A review of antibody Fv substitutions against transthyretin-like protein 5

The starting design is an antibody Fv modelled across several strands and the neighbouring loops of transthyretin-like protein 5 from Caenorhabditis elegans. All structures and binding outcomes described here come from computational prediction rather than measurement.

Target: LIGNTQSAGVRGKLICNGKPAVGVLVKLYDDDRGIDADDLMASGKTNGNGDFEISGHEDEVTPIDPKLNIYHDCNDGIKPCQRKFTIKIPDSYINKGKTVRNIYDAGVIQLAGSFPGEGRDCLH

Starting design: VH: QVQLVQSGAEVKKPGASVKVSCKASGYKFALQKMHWVRQAPGQGLEWMGYIDLLDGDTKYNEKFKGKATMTSDTSASTAYMELSSLRSDDTAVYYCARASDEDNGFHYWGQGTTVTVSS VL: DIVMTQSPSTLSASVGDRVTITCKASQSVDKYLAWYQQKPGKAPKLLISDANKLQSGVPSRFSGSGSGTEFTLTISSLQPDDFATYFCQQVRILPLTFGQGTKLEIK

The two are predicted to dock like this:
Amino acid sequence: LIGNTQSAGVRGKLICNGKPAVGVLVKLYDDDRGIDADDLMASGKTNGNGDFEISGHEDEVTPIDPKLNIYHDCNDGIKPCQRKFTIKIPDSYINKGKTVRNIYDAGVIQLAGSFPGEGRDCLH
Amino acid sequence: QVQLVQSGAEVKKPGASVKVSCKASGYKFALQKMHWVRQAPGQGLEWMGYIDLLDGDTKYNEKFKGKATMTSDTSASTAYMELSSLRSDDTAVYYCARASDEDNGFHYWGQGTTVTVSS
Amino acid sequence: DIVMTQSPSTLSASVGDRVTITCKASQSVDKYLAWYQQKPGKAPKLLISDANKLQSGVPSRFSGSGSGTEFTLTISSLQPDDFATYFCQQVRILPLTFGQGTKLEIK
């Protein structure tokens, strides 16, 4: 079955203790619980100002469920694996087709804090 | 669907080098890390390191620093691992492997490349 | 480095038996533990991630349990297809490390 093409985009700024968090990996996923073996819609890293903007699309029979994973080492010392947490993209920011018309602004996120459901990642 | 296809078996003499390739299918695969794992004959598995195909960033298991060099060609969706100054104890099967998007384990593996180092 | 120790090294069992393989970590790996099956001449196959999350396409007779430093892989009713070597792997801390393996032999 060929699903409907849907897209989402997200932007934001990441800071660590008041300073830009540079080179932080961000990945945009469709949270369809593994029906599709590859849920990844986009990847990127924050620039010198801590800013990121990524967007992607997916073909799904049902509405996509976009989420943003952030992988960082703020307040993590020299530990080789990264802290990971997730932000859900609101359903109102899902677009028909490949073109993202409304990008979700996640705002300014202070990475020094704790996030519900936070984990660690050595693989992604 | 994601598939990892590795280059064929190699027989080398001590002191030579070898470059193993791992070609990925699937347009999203180039956005992921590629890991390398070795298995000496009759032995267990050893993680060697990874390369981030997004930007070429690498992490090596300290045991293999200086021995292994990981590179990639994003336009070809191919990761490479070069082994230098080969010795007989470098004889092993070398795998590329990738985690799935949602799981903390290596769901996708290449078929393995046997490297044999003998006089 | 986190040392992963499997036991037993070799296990002989009959079709229909319940078998258990253990994996101990030298320090806590929380839930970040994977189990693999490997048949001769083949790449490993991921069976379980996050200690107890069964992978798609893996028979339900396989299950995993544990957290922290002690983990088990259980096969509730052994089948002929289960002859293989099994590895655990911690994925909490680099370098990633595997157990030494458990060879499961069918009588």
């Amino acid at each position: 079955l060929i699903g409907n093409t849907q897209s989402a985009g997200v932007r934001g700024k990441l800071i660590c203790n008041g300073k830009p968090a540079v080179g932080v990996l961000v990945k945009l996923y469709d949270d369809d619980r593994g029906i599709d073996a590859d849920d990844l819609m986009a990847s990127g890293k924050t620039n010198g100002n801590g800013d990121f903007e990524i967007s992607g699309h997916e073909d799904e029979v049902t509405p996509i469920d976009p989420k943003l994973n952030i992988y960082h080492d703020c307040n993590d010392g020299i530990k080789p694996c990264q802290r990971k947490f997730t932000i859900k993209i609101p359903d109102s920011y899902i677009n028909k087709g490949k073109t993202v018309r409304n990008i979700y602004d996640a705002g300014v996120i202070q990475l020094a804090g704790s996030f519900p459901g936070e984990g660690r990642d050595c693989l992604h | 669907q994601v598939q990892l296809v590795q280059s064929g078996a190699e027989v080398k003499k001590p002191g030579a080098s070898v470059k193993v390739s791992c070609k990925a299918s699937g347009y999203k695969f180039a956005l992921q890390k590629m890991h390398w794992v070795r298995q000496a004959p009759g032995q267990g598995l050893e993680w060697m390191g990874y390369i981030d195909l997004l930007d070429g960033d690498t992490k090596y298991n300290e045991k293999f620093k200086g021995k292994a060099t990981m590179t990639s060609d994003t336009s070809a969706s191919t990761a490479y691992m070069e082994l230098s100054s080969l010795r007989s104890d470098d004889t092993a099967v070398y795998y590329c492997a990738r985690a799935s998007d949602e799981d903390n384990g290596f769901h996708y593996w290449g078929q393995g490349t046997t490297v044999t180092v003998s006089s | 480095d986190i040392v992963m120790t499997q036991s037993p090294s070799t296990l002989s069992a009959s079709v229909g038996d319940r078998v258990t393989i253990t994996c101990k970590a030298s320090q806590s790996v929380d839930k970040y533990l994977a189990w693999y099956q490997q048949k001769p001449g083949k790449a490993p196959k991921l069976l379980i991630s996050d200690a107890n999350k069964l992978q798609s396409g893996v028979p339900s007779r396989f299950s995993g349990s544990g957290s922290g430093t002690e983990f088990t892989l259980t096969i509730s009713s052994l089948q002929p297809d289960d002859f293989a070597t099994y590895f655990c792997q911690q994925v909490r801390i680099l370098p990633l490390t595997f157990g030494q393996g458990t060879k499961l032999e069918i009588k």

Numbering runs sequentially along each chain, and binder residues are labelled heavy or light. Heavy Leu31 rests against target Leu40, Ala42 and Ser43. Heavy Leu54 covers target Ser43 to Lys45, while heavy Asp52 and Asp55 form salt bridges with that lysine. The target's last residues, Leu123 and His124, are held by a group that includes heavy Lys33, His35, Ala99 and Phe106. Heavy Asp101 and Glu102 lie near an acidic target loop, and light Leu94 meets target Pro80, Cys81 and Cys122.

Trial 1. Heavy p.Lys33Tyr/p.Asp101His is predicted to bind more weakly than the starting design. Heavy Lys33 originally lies against target His124 and hydrogen-bonds to its backbone, while heavy Asp101 contacts target Tyr29 and Asp38 to Leu40. The variant cannot be placed reliably, so its contacts are unknown and neither substitution can be singled out.

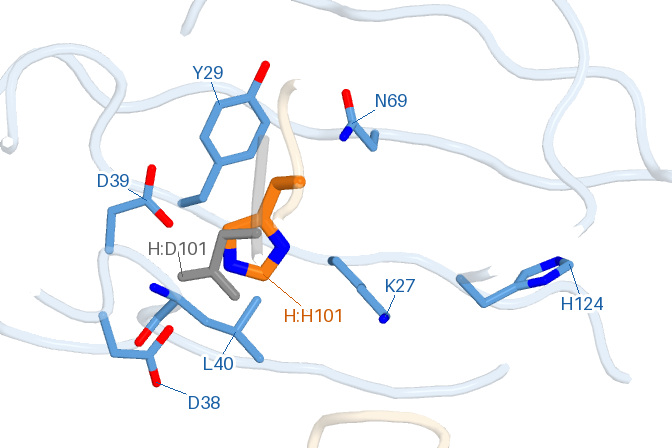
Heavy p.Asp101His near target Tyr29, Asp38, Asp39 and Leu40, with the old side chain gray, the new one orange and target residues blue. These views use one predicted model apiece and draw its polar contacts as dashes; the description keeps to bonds found in a majority of the models.

Trial 2. With heavy p.Leu31Ser/p.Asp101Tyr, the Fv is predicted to bind far more weakly than the start. Serine is probably too small and polar to replace leucine against target Leu40 and Ala42, and tyrosine may fit poorly beside target Asp38. Both ideas are inferences, because the modelled placement is uncertain.

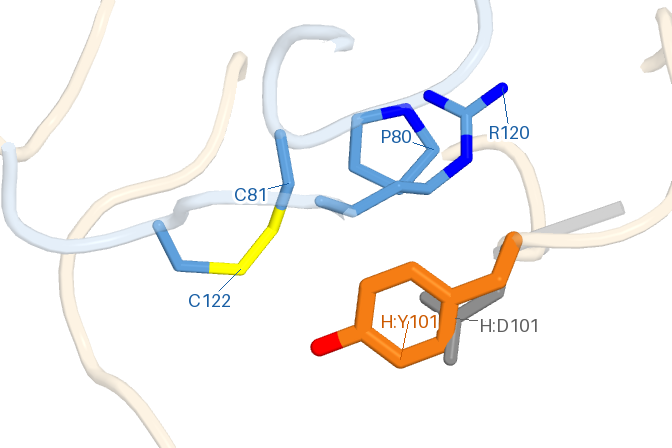
Heavy p.Asp101Tyr with target Pro80, Cys81, Arg120 and Cys122, the old binder superimposed on the new pose.

Trial 3. Heavy p.Leu54Phe/p.Asp101His leaves predicted binding about the same and is not kept. The histidine removes a like-charge pairing with target Asp38 and reaches target Lys27 and Asn69. The phenylalanine retains target Lys45 but gives up Ser43 and Gly44, and heavy Leu31 loses target Leu40 and Ala42. These gains and losses may cancel.

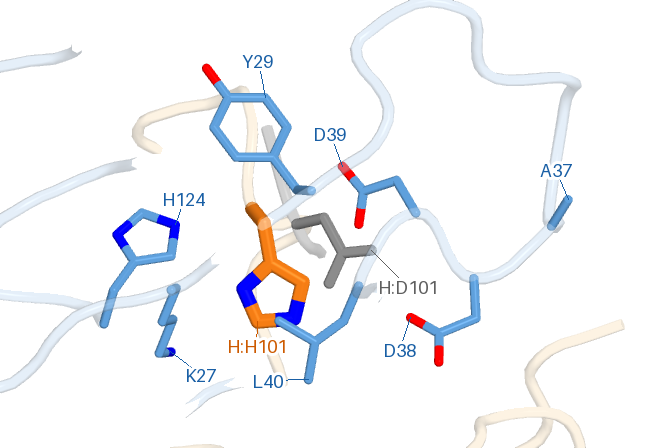
Heavy p.Asp101His among target Lys27, Tyr29, Asp38, Asp39 and Leu40.

Trial 4. The heavy p.Asp103Gly/p.Asn104His variant is predicted to bind more weakly than the start. Glycine preserves the backbone hydrogen bond to target His124, and the new histidine, like the asparagine, only grazes the target's tail. The contacts do not explain the decline, although glycine may make the loop more costly to order.

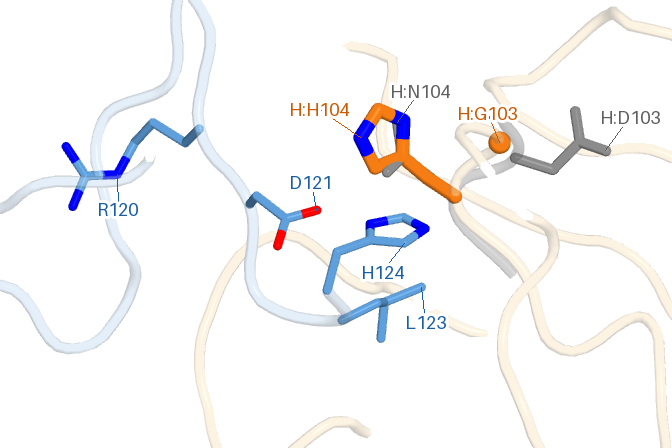
Heavy p.Asp103Gly/p.Asn104His beside target Arg120, Asp121, Leu123 and His124.

Trial 5. After heavy p.Lys28Arg/p.Tyr108Leu, predicted binding is essentially unchanged, and the start remains the best design so far. Where the lysine makes only glancing contact, arginine forms salt bridges with target Asp38 and Glu58 and hydrogen-bonds to the backbone of target Asp38 and Leu40. Heavy position 108 loses a marginal contact with target Ala37. The added polar bonds bring no net benefit, perhaps because exposed charges are already well satisfied by water.

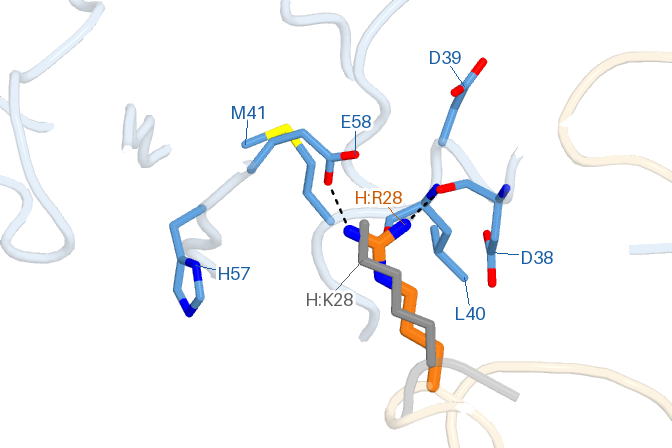
Heavy p.Lys28Arg with target Asp38, Leu40 and Glu58.

Trial 6. Heavy p.Lys28Tyr/p.Asp101Arg gives a design predicted to bind more weakly than the start. Heavy Lys28 is peripheral, whereas heavy Asp101 sits close to target Asp38, where a positive charge might seem attractive. No dependable arrangement emerges to show such a pairing, so charge reversal does not pay off in this combination.

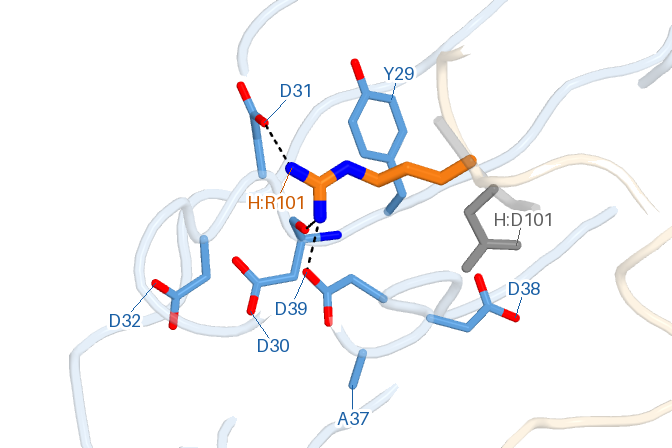
Heavy p.Asp101Arg near target Tyr29, Asp31, Asp38 and Asp39.

Trial 7. Carrying heavy p.Leu31Thr/p.Asn104Val, the Fv is predicted to bind far more weakly than the start. Its position on the target becomes uncertain. Heavy Asn104 has little contact to lose, so suspicion falls on removing heavy Leu31 from target Leu40, Ala42 and Ser43. This echoes trial 2, though neither trial changes the leucine alone.

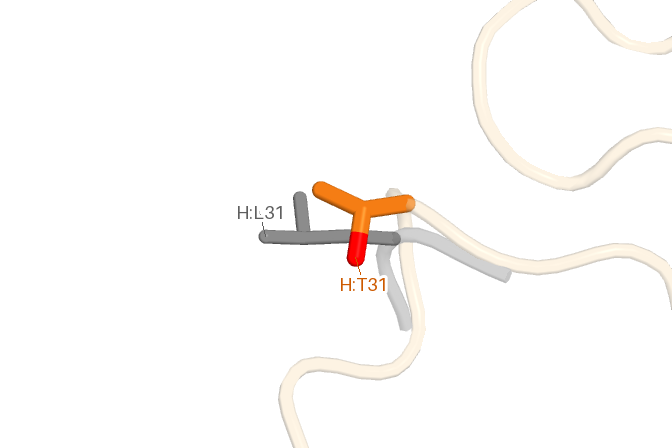
Heavy p.Leu31Thr, with the old binder superimposed on the new pose and no target residue near enough to draw.

Trial 8. Heavy p.Leu53Pro/p.Leu54Gln is predicted to bind more weakly, leaving the start in place. Glutamine hydrogen-bonds to target Ser43 but abandons the leucine's contacts with target Gly44 and Lys45. Heavy position 53 has no lasting contact either way, although proline could reshape the loop. Farther off, the bond between heavy Asp103 and target His124 disappears.

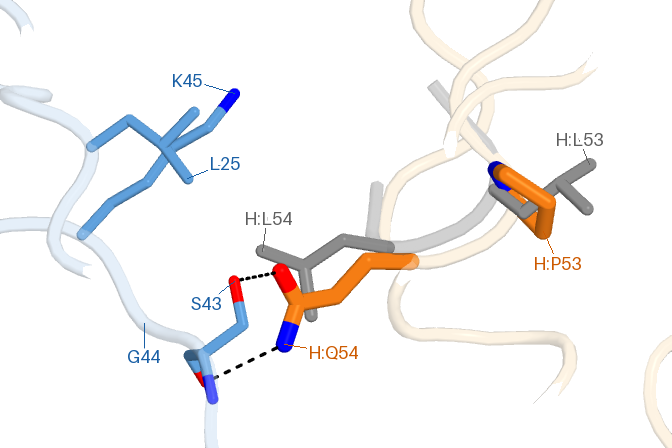
Heavy p.Leu53Pro/p.Leu54Gln beside target Leu25, Ser43, Gly44 and Lys45.

Trial 9. With light p.Arg92Tyr/p.Leu94Tyr, the Fv is predicted to bind far more tightly and becomes the best design so far. Light Tyr92 lies against target Arg120, which the original arginine only brushes. An aromatic ring plausibly suits that positive side chain better than another positive charge does. Light Tyr94 gives up target Pro80, keeps Cys81 and Cys122, and adds a hydrogen bond to the latter's backbone. Either tyrosine, or both, could account for the gain.

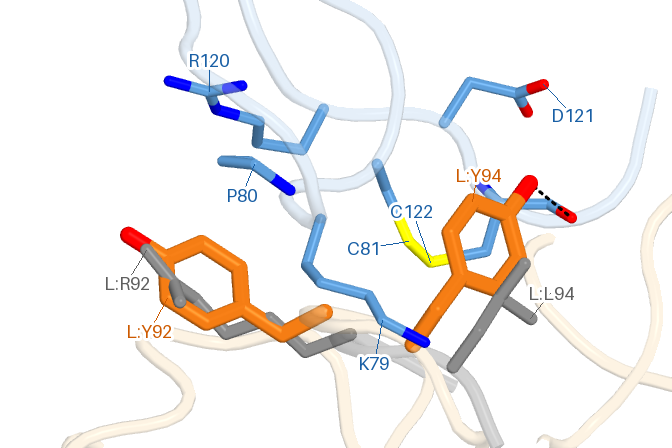
Light p.Arg92Tyr/p.Leu94Tyr with target Pro80, Cys81, Arg120 and Cys122.

Trial 10. Adding heavy p.Asp57Lys/p.Phe106Trp makes little difference to predicted binding, so the trial 9 design stays. In that design heavy Asp57 forms a salt bridge with target Lys45, which the new lysine forfeits. Tryptophan meets target Leu123 just as phenylalanine does. The neighbouring heavy Asp52 and Asp55 may make the lost bridge dispensable.

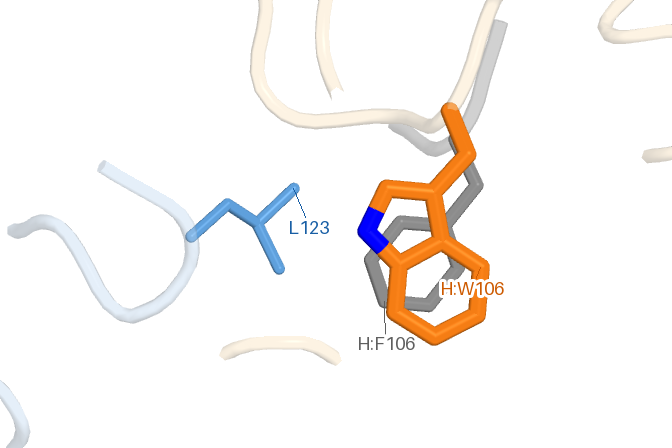
Heavy p.Phe106Trp next to target Leu123.

Trial 11. Heavy p.Asp101His/p.Asp103Ser is predicted to bind more weakly than the trial 9 design. Histidine keeps target Tyr29, hydrogen-bonds to target Asp39 and sheds both the contact and the like-charge pairing with target Asp38. Serine retains the backbone bond to target His124. Heavy Tyr108 loses a bond to target Asp36, but heavy Tyr27 gains one to target Leu40, so the contacts offer no clear cause.

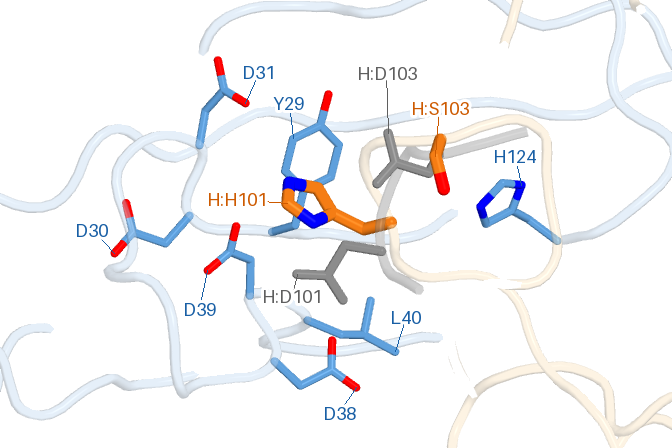
Heavy p.Asp101His/p.Asp103Ser near target Tyr29, Asp38, Asp39 and His124.

Trial 12. Combining heavy p.Lys33Pro/light p.Leu96Phe yields an Fv predicted to bind far more weakly than the trial 9 design. Both original residues hold the target's tail, heavy Lys33 at His124 and light Leu96 at Cys122. Proline cannot donate the lysine's hydrogen bond, and phenylalanine may crowd the site, but the model is too uncertain to confirm either explanation.

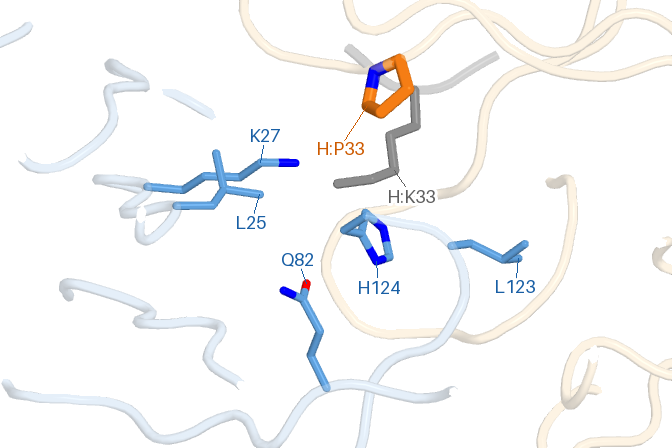
Heavy p.Lys33Pro with target Leu25, Lys27, Leu123 and His124.

Trial 13. The heavy p.Asp103Glu/light p.Ile93Tyr variant is predicted to bind more tightly than the trial 9 design, and both substitutions are carried forward. Where isoleucine only skims target Cys81 and Cys122, light Tyr93 settles against target Lys79 and Pro80, whose hydrocarbon portions suit a ring. Heavy Glu103 keeps the backbone bond to target His124, while heavy Glu102 gains its own and meets target Tyr29. The benefit could come from either chain.

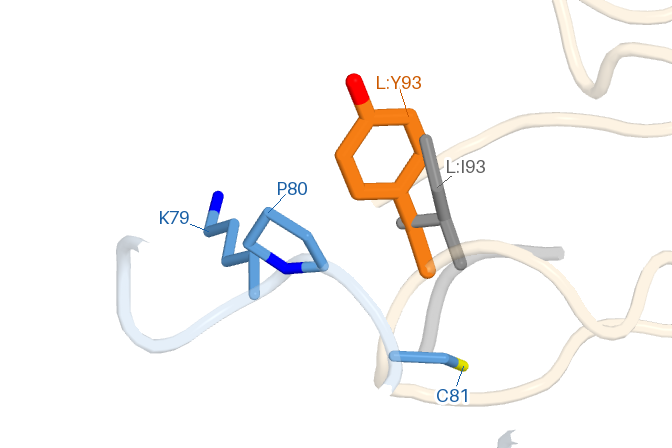
Light p.Ile93Tyr beside target Lys79, Pro80 and Cys81.

Trial 14. Heavy p.Gln32Glu/p.Leu53Asn is predicted to bind more tightly than the trial 13 design and is kept. Glutamate turns the glutamine's hydrogen bond with target Lys27 into a salt bridge while staying against target Leu40. Heavy Leu31 also gains a backbone bond to target Ser43. The charge pair is the likeliest explanation, though heavy Asn53 could act indirectly without a stable contact of its own.

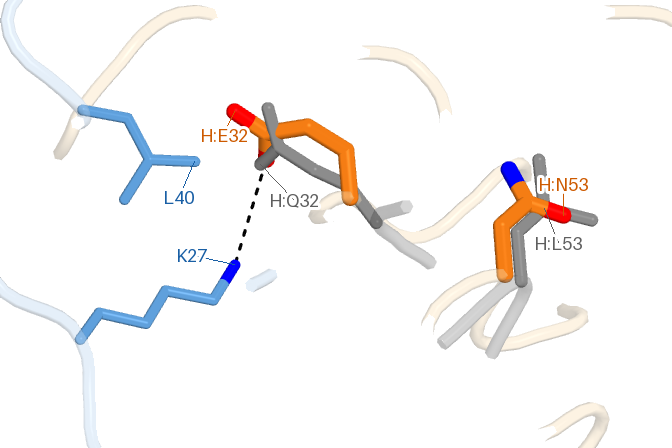
Heavy p.Gln32Glu/p.Leu53Asn with target Lys27 and Leu40.

The best design overall combines heavy p.Gln32Glu/p.Leu53Asn/p.Asp103Glu with light p.Arg92Tyr/p.Ile93Tyr/p.Leu94Tyr. It is predicted to bind far more tightly than the start, with a confidently modelled interface.

Final design: VH: QVQLVQSGAEVKKPGASVKVSCKASGYKFALEKMHWVRQAPGQGLEWMGYIDNLDGDTKYNEKFKGKATMTSDTSASTAYMELSSLRSDDTAVYYCARASDEENGFHYWGQGTTVTVSS VL: DIVMTQSPSTLSASVGDRVTITCKASQSVDKYLAWYQQKPGKAPKLLISDANKLQSGVPSRFSGSGSGTEFTLTISSLQPDDFATYFCQQVYYYPLTFGQGTKLEIK

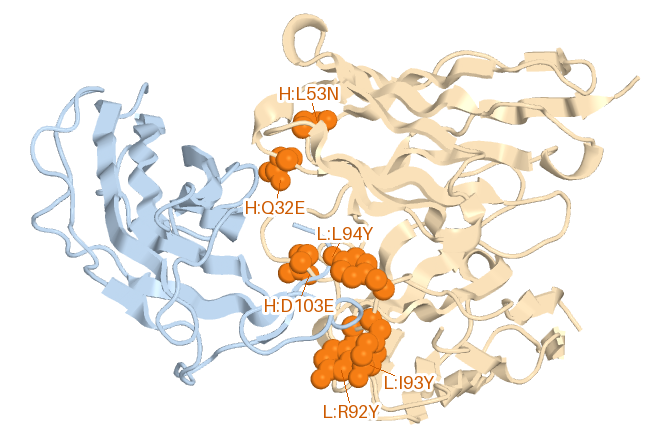
The whole final complex, with the target pale blue, the binder pale orange and side chains that differ from the start as orange spheres.

Against this target, the predictions favor tyrosines at light positions 92 to 94, covering target Lys79 to Cys81, Arg120 and Cys122. They also favor acids facing the target's lysines: heavy Glu32 at Lys27, heavy Asp52 and Asp55 at Lys45, and heavy Glu102 at Lys67 and Lys84. Hydrophobic side chains at heavy 31 and 54 suit the target surface from Leu40 to Lys45. Target Leu123 and His124 are held by heavy Lys33, heavy His35, an aromatic residue at heavy 106 and the backbone of the third heavy-chain binding loop.

The predictions argue against small polar residues at heavy 31, replacing heavy Lys33, and proline at heavy 53 paired with glutamine at 54. No design with histidine, tyrosine or arginine at heavy 101 improves on its aspartate counterpart, despite the acidic surroundings. Because every substitution comes with a partner, these preferences for individual positions remain inferences.